# Exploring a minibinder's interface with YkqA

We start with a 64-residue minibinder, three helices and a short tail, modelled against the gamma-glutamylcyclotransferase YkqA from Pseudomonadota.

Here is the starting design: MTEEQKEILEKAIRQGKRLADMFEKHGLDKEPVIEQYGSIIAAALRGPEDDLAIAKEALEDDPA

And here is the target: MTADDLLHGEHFTYFAYGSCMNLASLSASLRCDAAPYFEGAARLDGYRLAFNYASLNEPVCCANIEPAAGAIVEGALYRLPMRMLDALERREGVHLGRYVRCAVEVRGTGRLRMHALTYRGAVTLDCEAAPSARYRDLLVRGLADAGVSAAYRDRTVAYMAGLRDRPPEMQ

The binder's first helix lies across target Leu56, Asn57 and Val123, and its second covers target Leu96. The third leads into the tail, which reaches in among target Ser19, Tyr99, Arg134 and Tyr135.

Every structure here is predicted, and every binding outcome is inferred from those predictions, with nothing measured. Each candidate is built on, and compared with, the best design so far, which I'll call the baseline.

## 1. Q36M, E57A and E60Q

Binder Gln36 rests against target His95 and Leu96, Glu57 forms a salt bridge with target Arg31, and the backbone of Glu60 hydrogen-bonds to target Arg98. Following these substitutions, predicted affinity decreases relative to the starting design, which we keep.

Met36 retains the same neighbours, but Ala57 gives up the salt bridge and Gln60 only grazes target Arg98. Removing negative charge near arginines may be the cost, though we can't separate the substitutions.

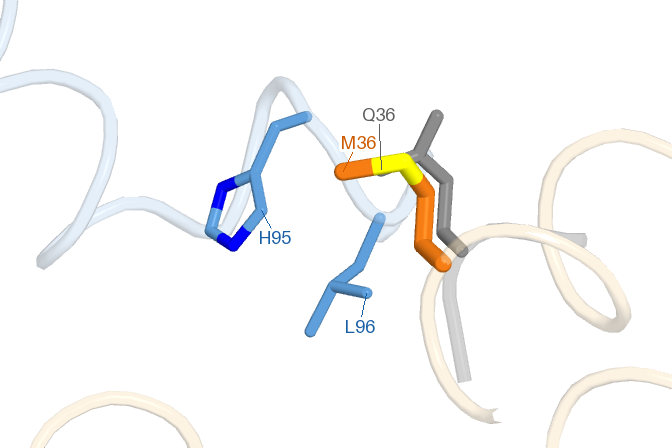
Q36M is shown beside target His95 and Leu96, with the old side chain gray, the new one orange and target residues blue. These views use one predicted model apiece and draw its polar contacts as dashes; a bond that most other predictions lack is treated as absent in the text.

## 2. F23Y, H26N and I54L

Binder Phe23 lies against target Gly97 and Val123, His26 touches that same valine, and Ile54 has no lasting partner. Together, these substitutions render the binder more potent in predicted binding, and all three enter the baseline.

Tyr23 keeps the ring's contacts, adds target Ala122 and hydrogen-bonds to the backbone of target Gly97. Asn26 stays on the valine, while Leu54 reaches target Arg90. The added hydroxyl is an attractive explanation, but this candidate doesn't isolate it.

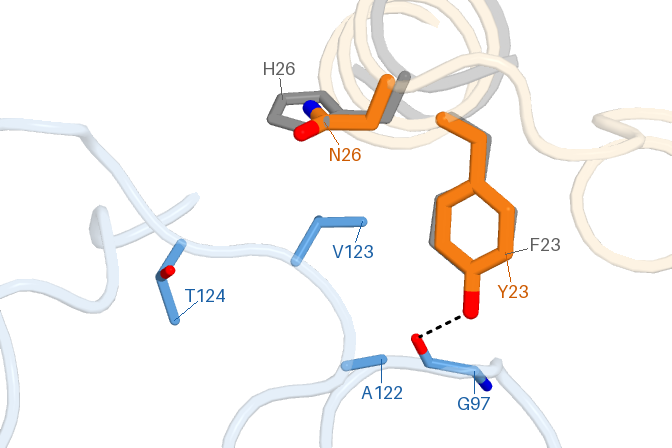
F23Y and H26N appear with target Gly97, Ala122, Val123 and Thr124.

## 3. Y23K

Now lysine replaces binder Tyr23, which spans target Gly97, Ala122 and Val123. Think of Y23K as a large downgrade to predicted binding; the tyrosine stays.

Lys23 finds a hydrogen bond to the backbone of target Leu96 but loses the ring's packing, and binder Tyr37 and Ile40 come off that leucine. A flexible, charged chain is probably a poor replacement for a broad ring on this largely nonpolar surface.

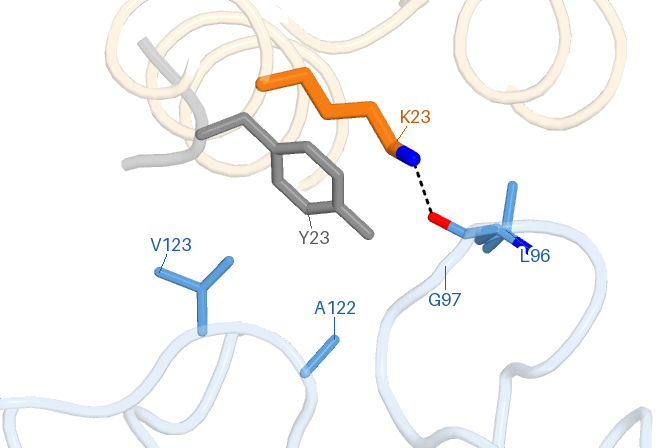
Y23K is drawn with target Leu96, Gly97, Ala122 and Val123.

## 4. Y23Q, V33I and L59M

The same tyrosine changes alongside binder Val33, which grazes target Leu96, and Leu59, whose backbone bonds to target Asn57. Assessed computationally, this candidate falls far short of the baseline and is dropped.

Met59 keeps the backbone bond and adds target Leu56, but Gln23 and Ile33 merely brush the target. Binder Arg18 and Tyr37 lose contacts too. I suspect the missing ring again, although the other substitutions may contribute.

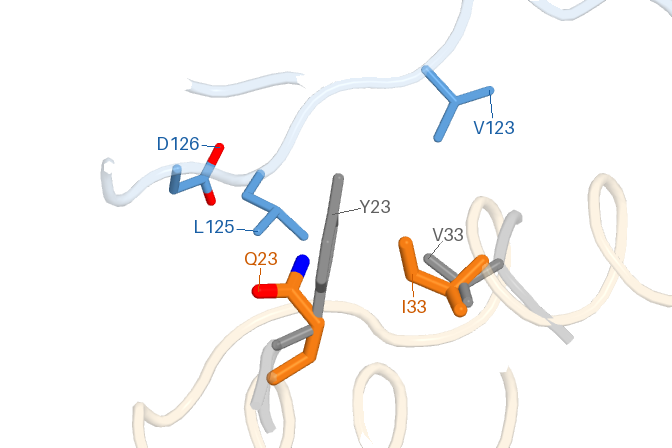
Y23Q and V33I appear near target Val123, Leu125 and Asp126, with the old binder laid onto the new pose.

## 5. Q15D, M22V and E60S

Binder Gln15 touches target Leu56 and hydrogen-bonds to target Asn57, Met22 leans on target Val123, and Glu60 offers its backbone to target Arg98. I'd call this set a heavy loser for predicted binding, so we leave it behind.

Ser60 preserves the backbone bond. However, Asp15 loses the asparagine, and Val22 loses the valine. Both side chains are shorter than before, so insufficient reach from the first helix is a plausible cause.

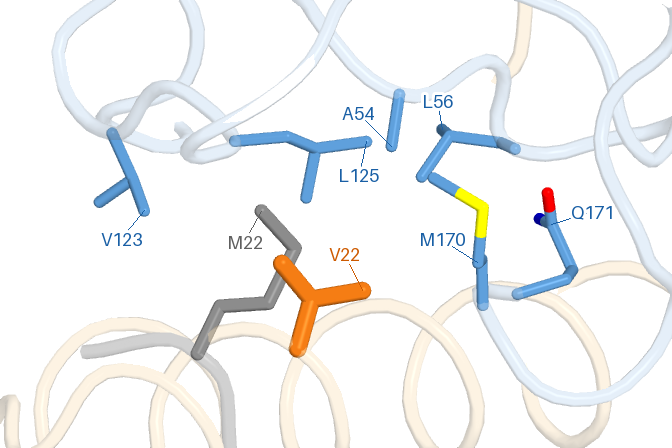
M22V is shown among target Ala54, Leu56, Val123, Leu125, Met170 and Gln171.

## 6. Q15K

Here binder Gln15, the partner of target Leu56 and Asn57, changes alone. Predicted affinity following Q15K decreases sharply, and the baseline stands.

The prediction gives no reliable placement, so I can't describe new contacts. Glutamine's neutral amide can both donate and accept hydrogen bonds, which may suit the target asparagine better than a charged amine does.

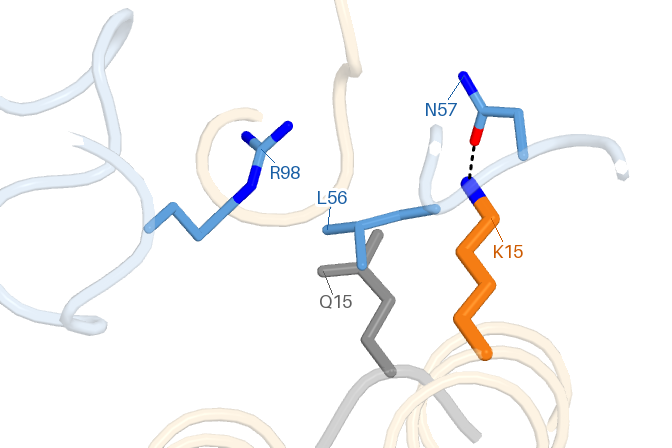
Q15K is drawn with target Leu56, Asn57 and Arg98.

## 7. D62S

In the binder's tail, Asp62 forms a salt bridge with target Arg134, touches target Leu138 and bonds through its backbone to target Ser19 and Arg91. D62S renders the binder neither more nor less potent in the prediction, and we retain aspartate.

Ser62 keeps those backbone bonds and hydrogen-bonds to target Arg134. The charge therefore seems dispensable when a small polar residue holds the same place.

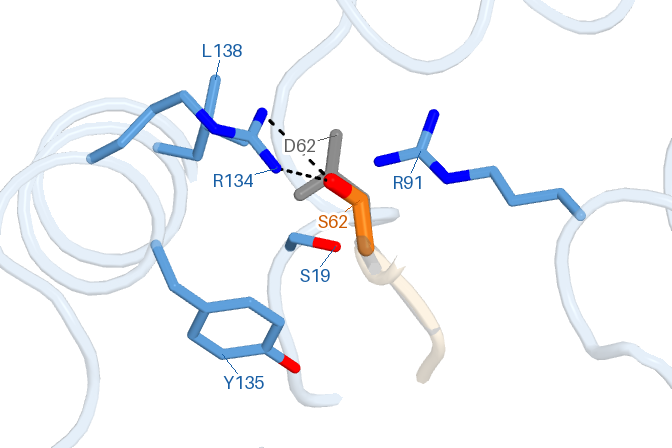
D62S appears with target Ser19, Arg91, Arg134, Tyr135 and Leu138.

## 8. I40L, P63A and A64R

Binder Ile40 touches target Leu96. Binder Pro63 nestles against target Cys62 and Tyr99, while the terminal Ala64 fits among target Tyr17, Ala63 and Tyr99. Think of this trio as a downgrade to expected binding; the baseline is unchanged.

Leu40 stays on the leucine, but the tail shifts. Arg64 takes over the proline's backbone bonds to target Ser19 and Tyr135, and binder Asp62 loses its own backbone bonds. Perhaps arginine is too bulky for alanine's niche, or the tail needs proline's rigidity.

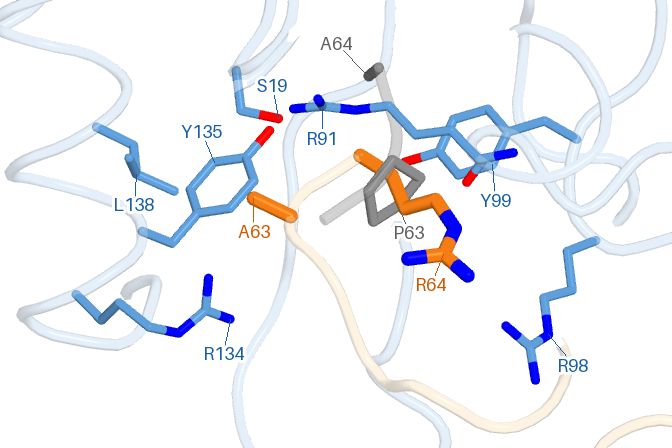
A64R and P63A are shown with target residues including Ser19, Arg91, Tyr99 and Tyr135.

## 9. I40L

Now binder Ile40, resting on target Leu96, changes by itself. On assessment, the binder is predicted to outperform the baseline, so Leu40 is carried forward.

Leu40 has the same partner, while binder Met22 gains target Ala54 and binder Arg18 loses its bond to target Ser55. These contacts don't clearly explain the gain; leucine's branching may simply fit better. The result also points to the tail substitutions as the previous candidate's problem.

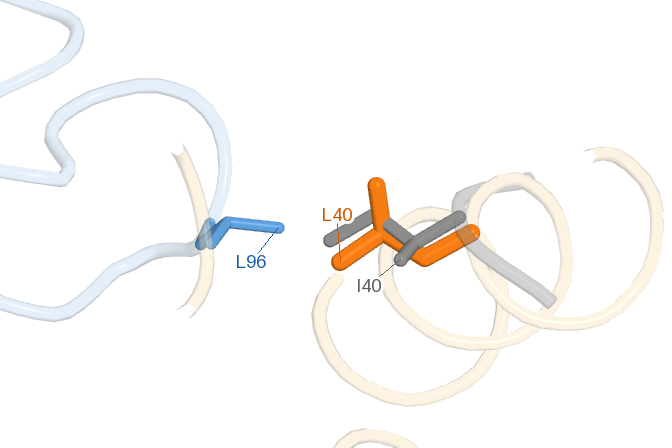
I40L is drawn beside target Leu96.

## 10. K11N, R18K and Q36W

Binder Lys11 skims target Asn57, Arg18 lies on target Leu56, and Gln36 meets target Leu96. I'd call the combination a loser for modelled binding, and we set it aside.

Asn11 has no stable partner, Lys18 adds a bond to the backbone of target Ser55, and Trp36 spreads onto target Arg90 and His95. Meanwhile, binder Tyr23 loses packing against target Gly97 and Ala122. The new contacts may come at the expense of better ones.

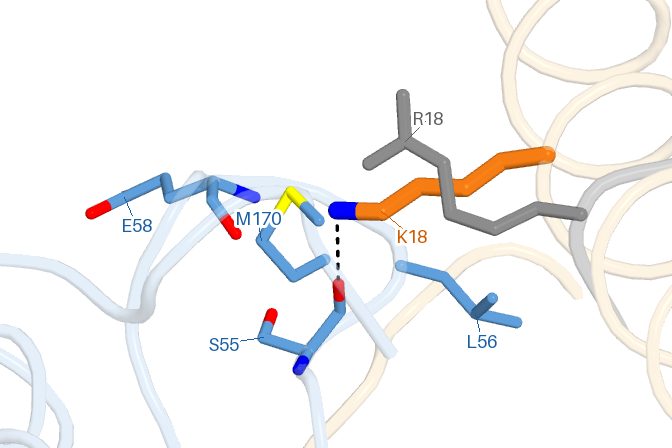
R18K appears with target Ser55, Leu56, Glu58 and Met170.

## 11. Y37K

Binder Tyr37, on the second helix, presses against target Leu96. With the baseline as reference, computed affinity following Y37K decreases greatly, so we keep tyrosine.

Lys37 makes no lasting contact, binder Leu40 loses target Leu96, and binder Tyr23 loses target Ala122. This suggests that the ring supports the surrounding packing as well as making its own contact.

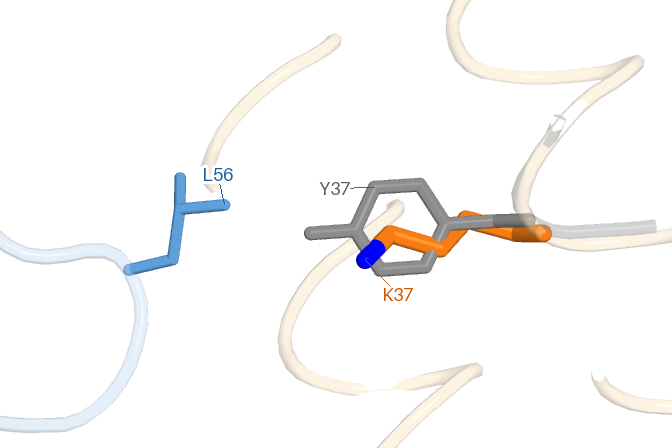
Y37K is shown with target Leu56, the old binder superimposed on the new pose.

## 12. Q36T, Y37F and A58I

Binder Gln36 and Tyr37 both touch target Leu96, and the backbone of Ala58 bonds to target Arg98. These substitutions render the binder less potent in predicted binding, and none is kept.

All the new residues contact target Leu96, with Thr36 also bonding to the backbone of target His95 and Ile58 reaching target Arg90. Yet binder Leu40 loses its contact. Crowding around the target leucine could be responsible, as could the missing tyrosine hydroxyl.

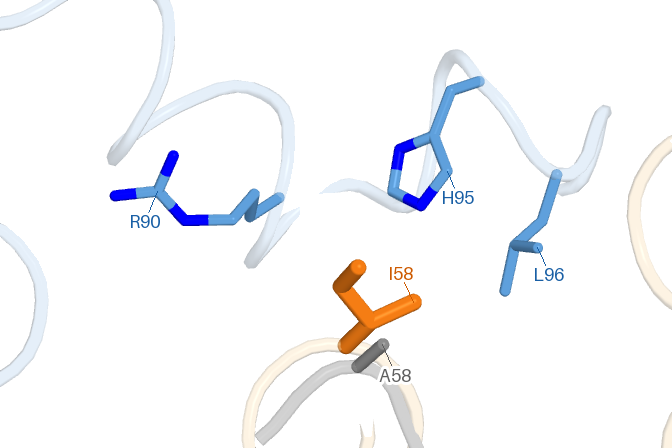
A58I is drawn with target Arg90, His95 and Leu96.

## 13. E60A

At the start of the binder's tail, Glu60 hydrogen-bonds through its backbone to target Arg98. Think of E60A as neutral for predicted binding; the baseline keeps glutamate.

Ala60 makes the same bond. Since that interaction uses the main chain, trimming the side chain presumably costs little.

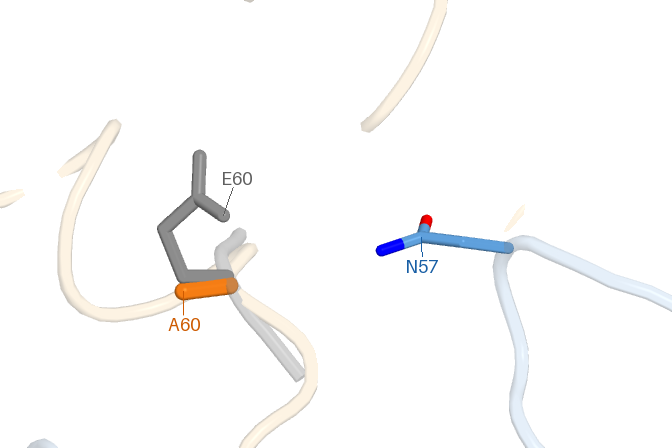
E60A appears near target Asn57.

## 14. M22Q

Binder Met22 sits against target Ala54 and Val123. Assessed with M22Q, the binder is expected to perform like the baseline, which stays as it is.

Gln22 lets go of the alanine but holds the valine, which the shorter Val22 fails to do. Reach may matter more here than a strictly nonpolar side chain.

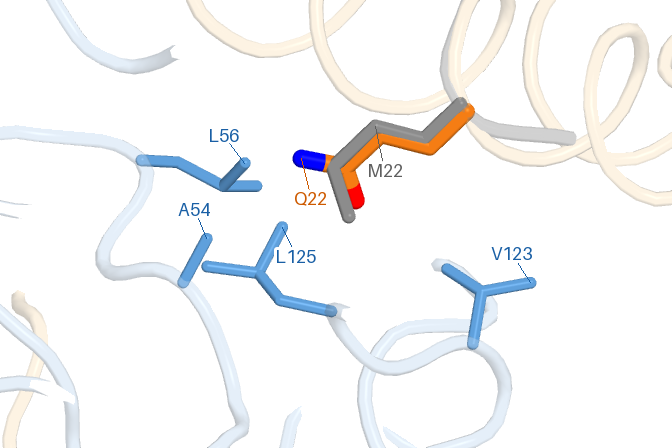
M22Q is shown with target Ala54, Leu56, Val123 and Leu125.

## 15. Y37L

We return to binder Tyr37 and its contact with target Leu96, this time trying leucine. I'd call Y37L a loser for predicted binding by a wide margin, and it is discarded.

Leu37 has no steady hold on the target, and binder Leu59 loses its backbone bond to target Asn57. New contacts from binder Leu19 and Gln36 don't compensate. Hydrophobicity alone appears insufficient; the ring's size and shape probably matter.

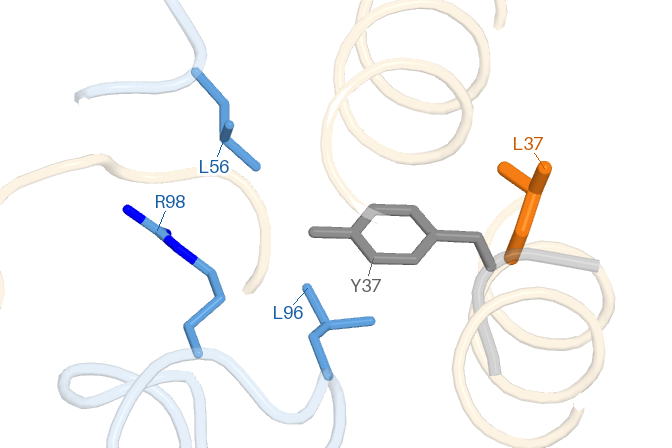
Y37L is drawn with target Leu56, Leu96 and Arg98.

## 16. D61Q

Binder Asp61 hydrogen-bonds to target Ser55 and the backbone of target Leu56, and also touches target Asn57. Following D61Q, predicted affinity is maintained, and we stay with the baseline.

Gln61 gives up those interactions and only brushes target Arg98, so the contacts don't explain the tie. Possibly the original bonds offer little over bonding to water.

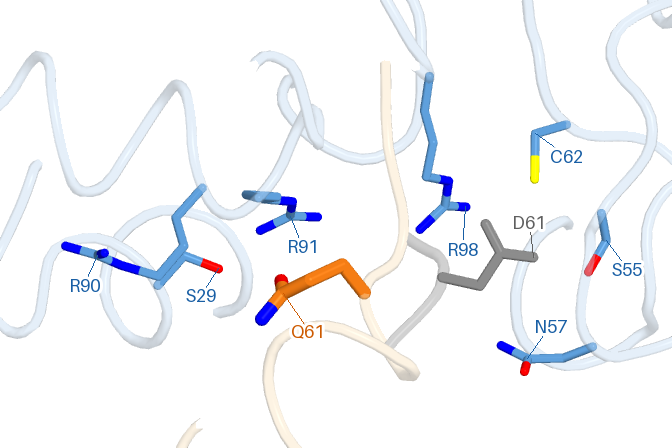
D61Q appears with target residues including Ser55, Asn57 and Arg98.

## 17. P63W

Binder Pro63 tucks against target Cys62 and Tyr99, with backbone bonds to target Ser19 and Tyr135. P63W renders the binder less potent in modelled binding, so proline remains.

Trp63 preserves the bonds and the contact with target Tyr99, but trades the cysteine for target Arg91 and Arg98. Proline's compact, constrained ring may shape the tail in a way that extra surface can't replace.

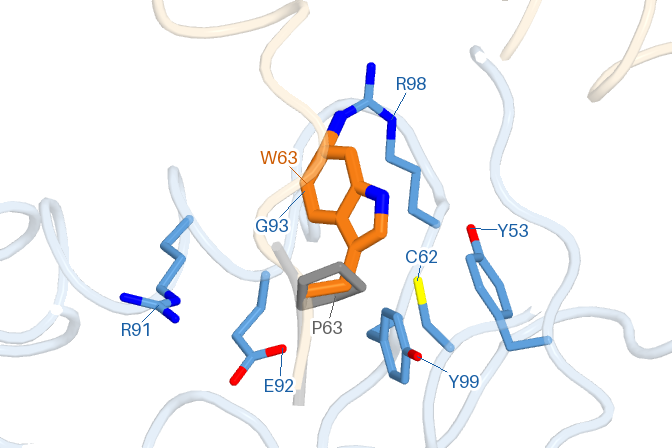
P63W is shown with target residues including Cys62, Arg91, Arg98 and Tyr99.

## 18. Q15M, D62E and P63F

That same proline now changes together with binder Gln15, which bonds to target Asn57, and binder Asp62, which pairs with target Arg134. On computational assessment, the candidate underperforms the baseline and isn't adopted.

Met15 touches the asparagine without a hydrogen bond. Glu62 keeps the salt bridge but loses the backbone bond to target Ser19, and Phe63, like tryptophan, gains neighbours while losing target Cys62. Any of these losses could contribute.

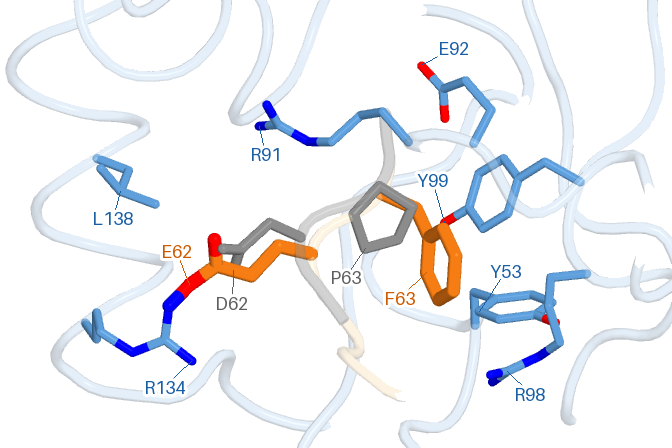
P63F and D62E are drawn with target residues including Tyr53, Arg91, Tyr99 and Arg134.

## 19. R14I

Binder Arg14, on the first helix, makes only glancing contact with target Leu56. Think of R14I as neutral for expected binding, leaving the baseline in place.

Ile14 has no consistent target partner, which suggests that this position lies outside the working interface.

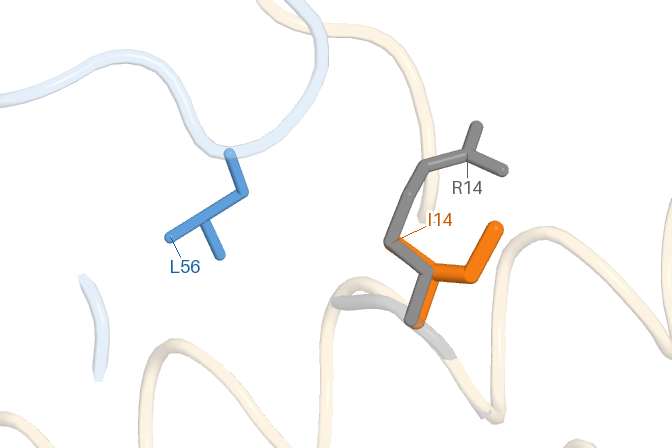
R14I appears beside target Leu56.

## What this target wants

The best design carries F23Y, H26N, I40L and I54L, and is predicted to bind far better than the start.

Here is its sequence: MTEEQKEILEKAIRQGKRLADMYEKNGLDKEPVIEQYGSLIAAALRGPEDDLALAKEALEDDPA

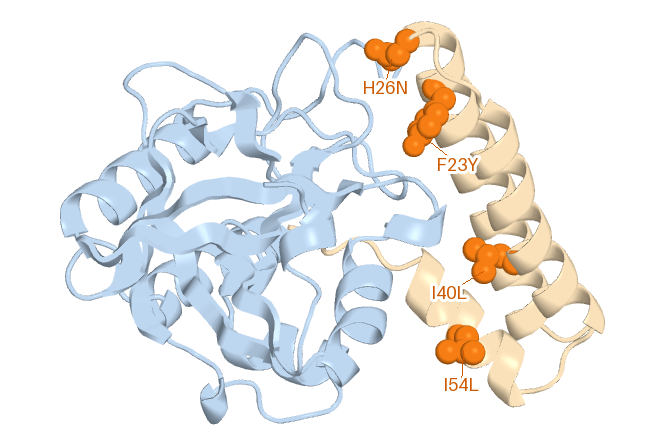
The whole final complex shows the target in pale blue and the binder in pale orange, with side chains that differ from the start as orange spheres.

The predictions favor aromatic rings at binder positions 23 and 37. Tyr23 covers target Gly97, Ala122 and Val123 and bonds to the glycine's backbone, although its advantage over phenylalanine is never isolated. Tyr37 holds target Leu96 together with position 40, where leucine beats isoleucine. Every candidate that removes either ring fares far worse.

Along the first helix, they favor glutamine at 15, bonding to target Asn57, and apparently a side chain at 22 long enough to reach target Val123. In the tail, they favor compact Pro63 and Ala64, whose backbones bond to target Gly18, Ser19, Glu92 and Tyr135. Binder positions 14, 60, 61 and 62 each tolerate the uncharged replacement tried alone.

The predictions argue against lysine at 15, 23 or 37, bulky residues at the tail's tip, and added contacts that unsettle the existing packing around target Leu96 and Gly97.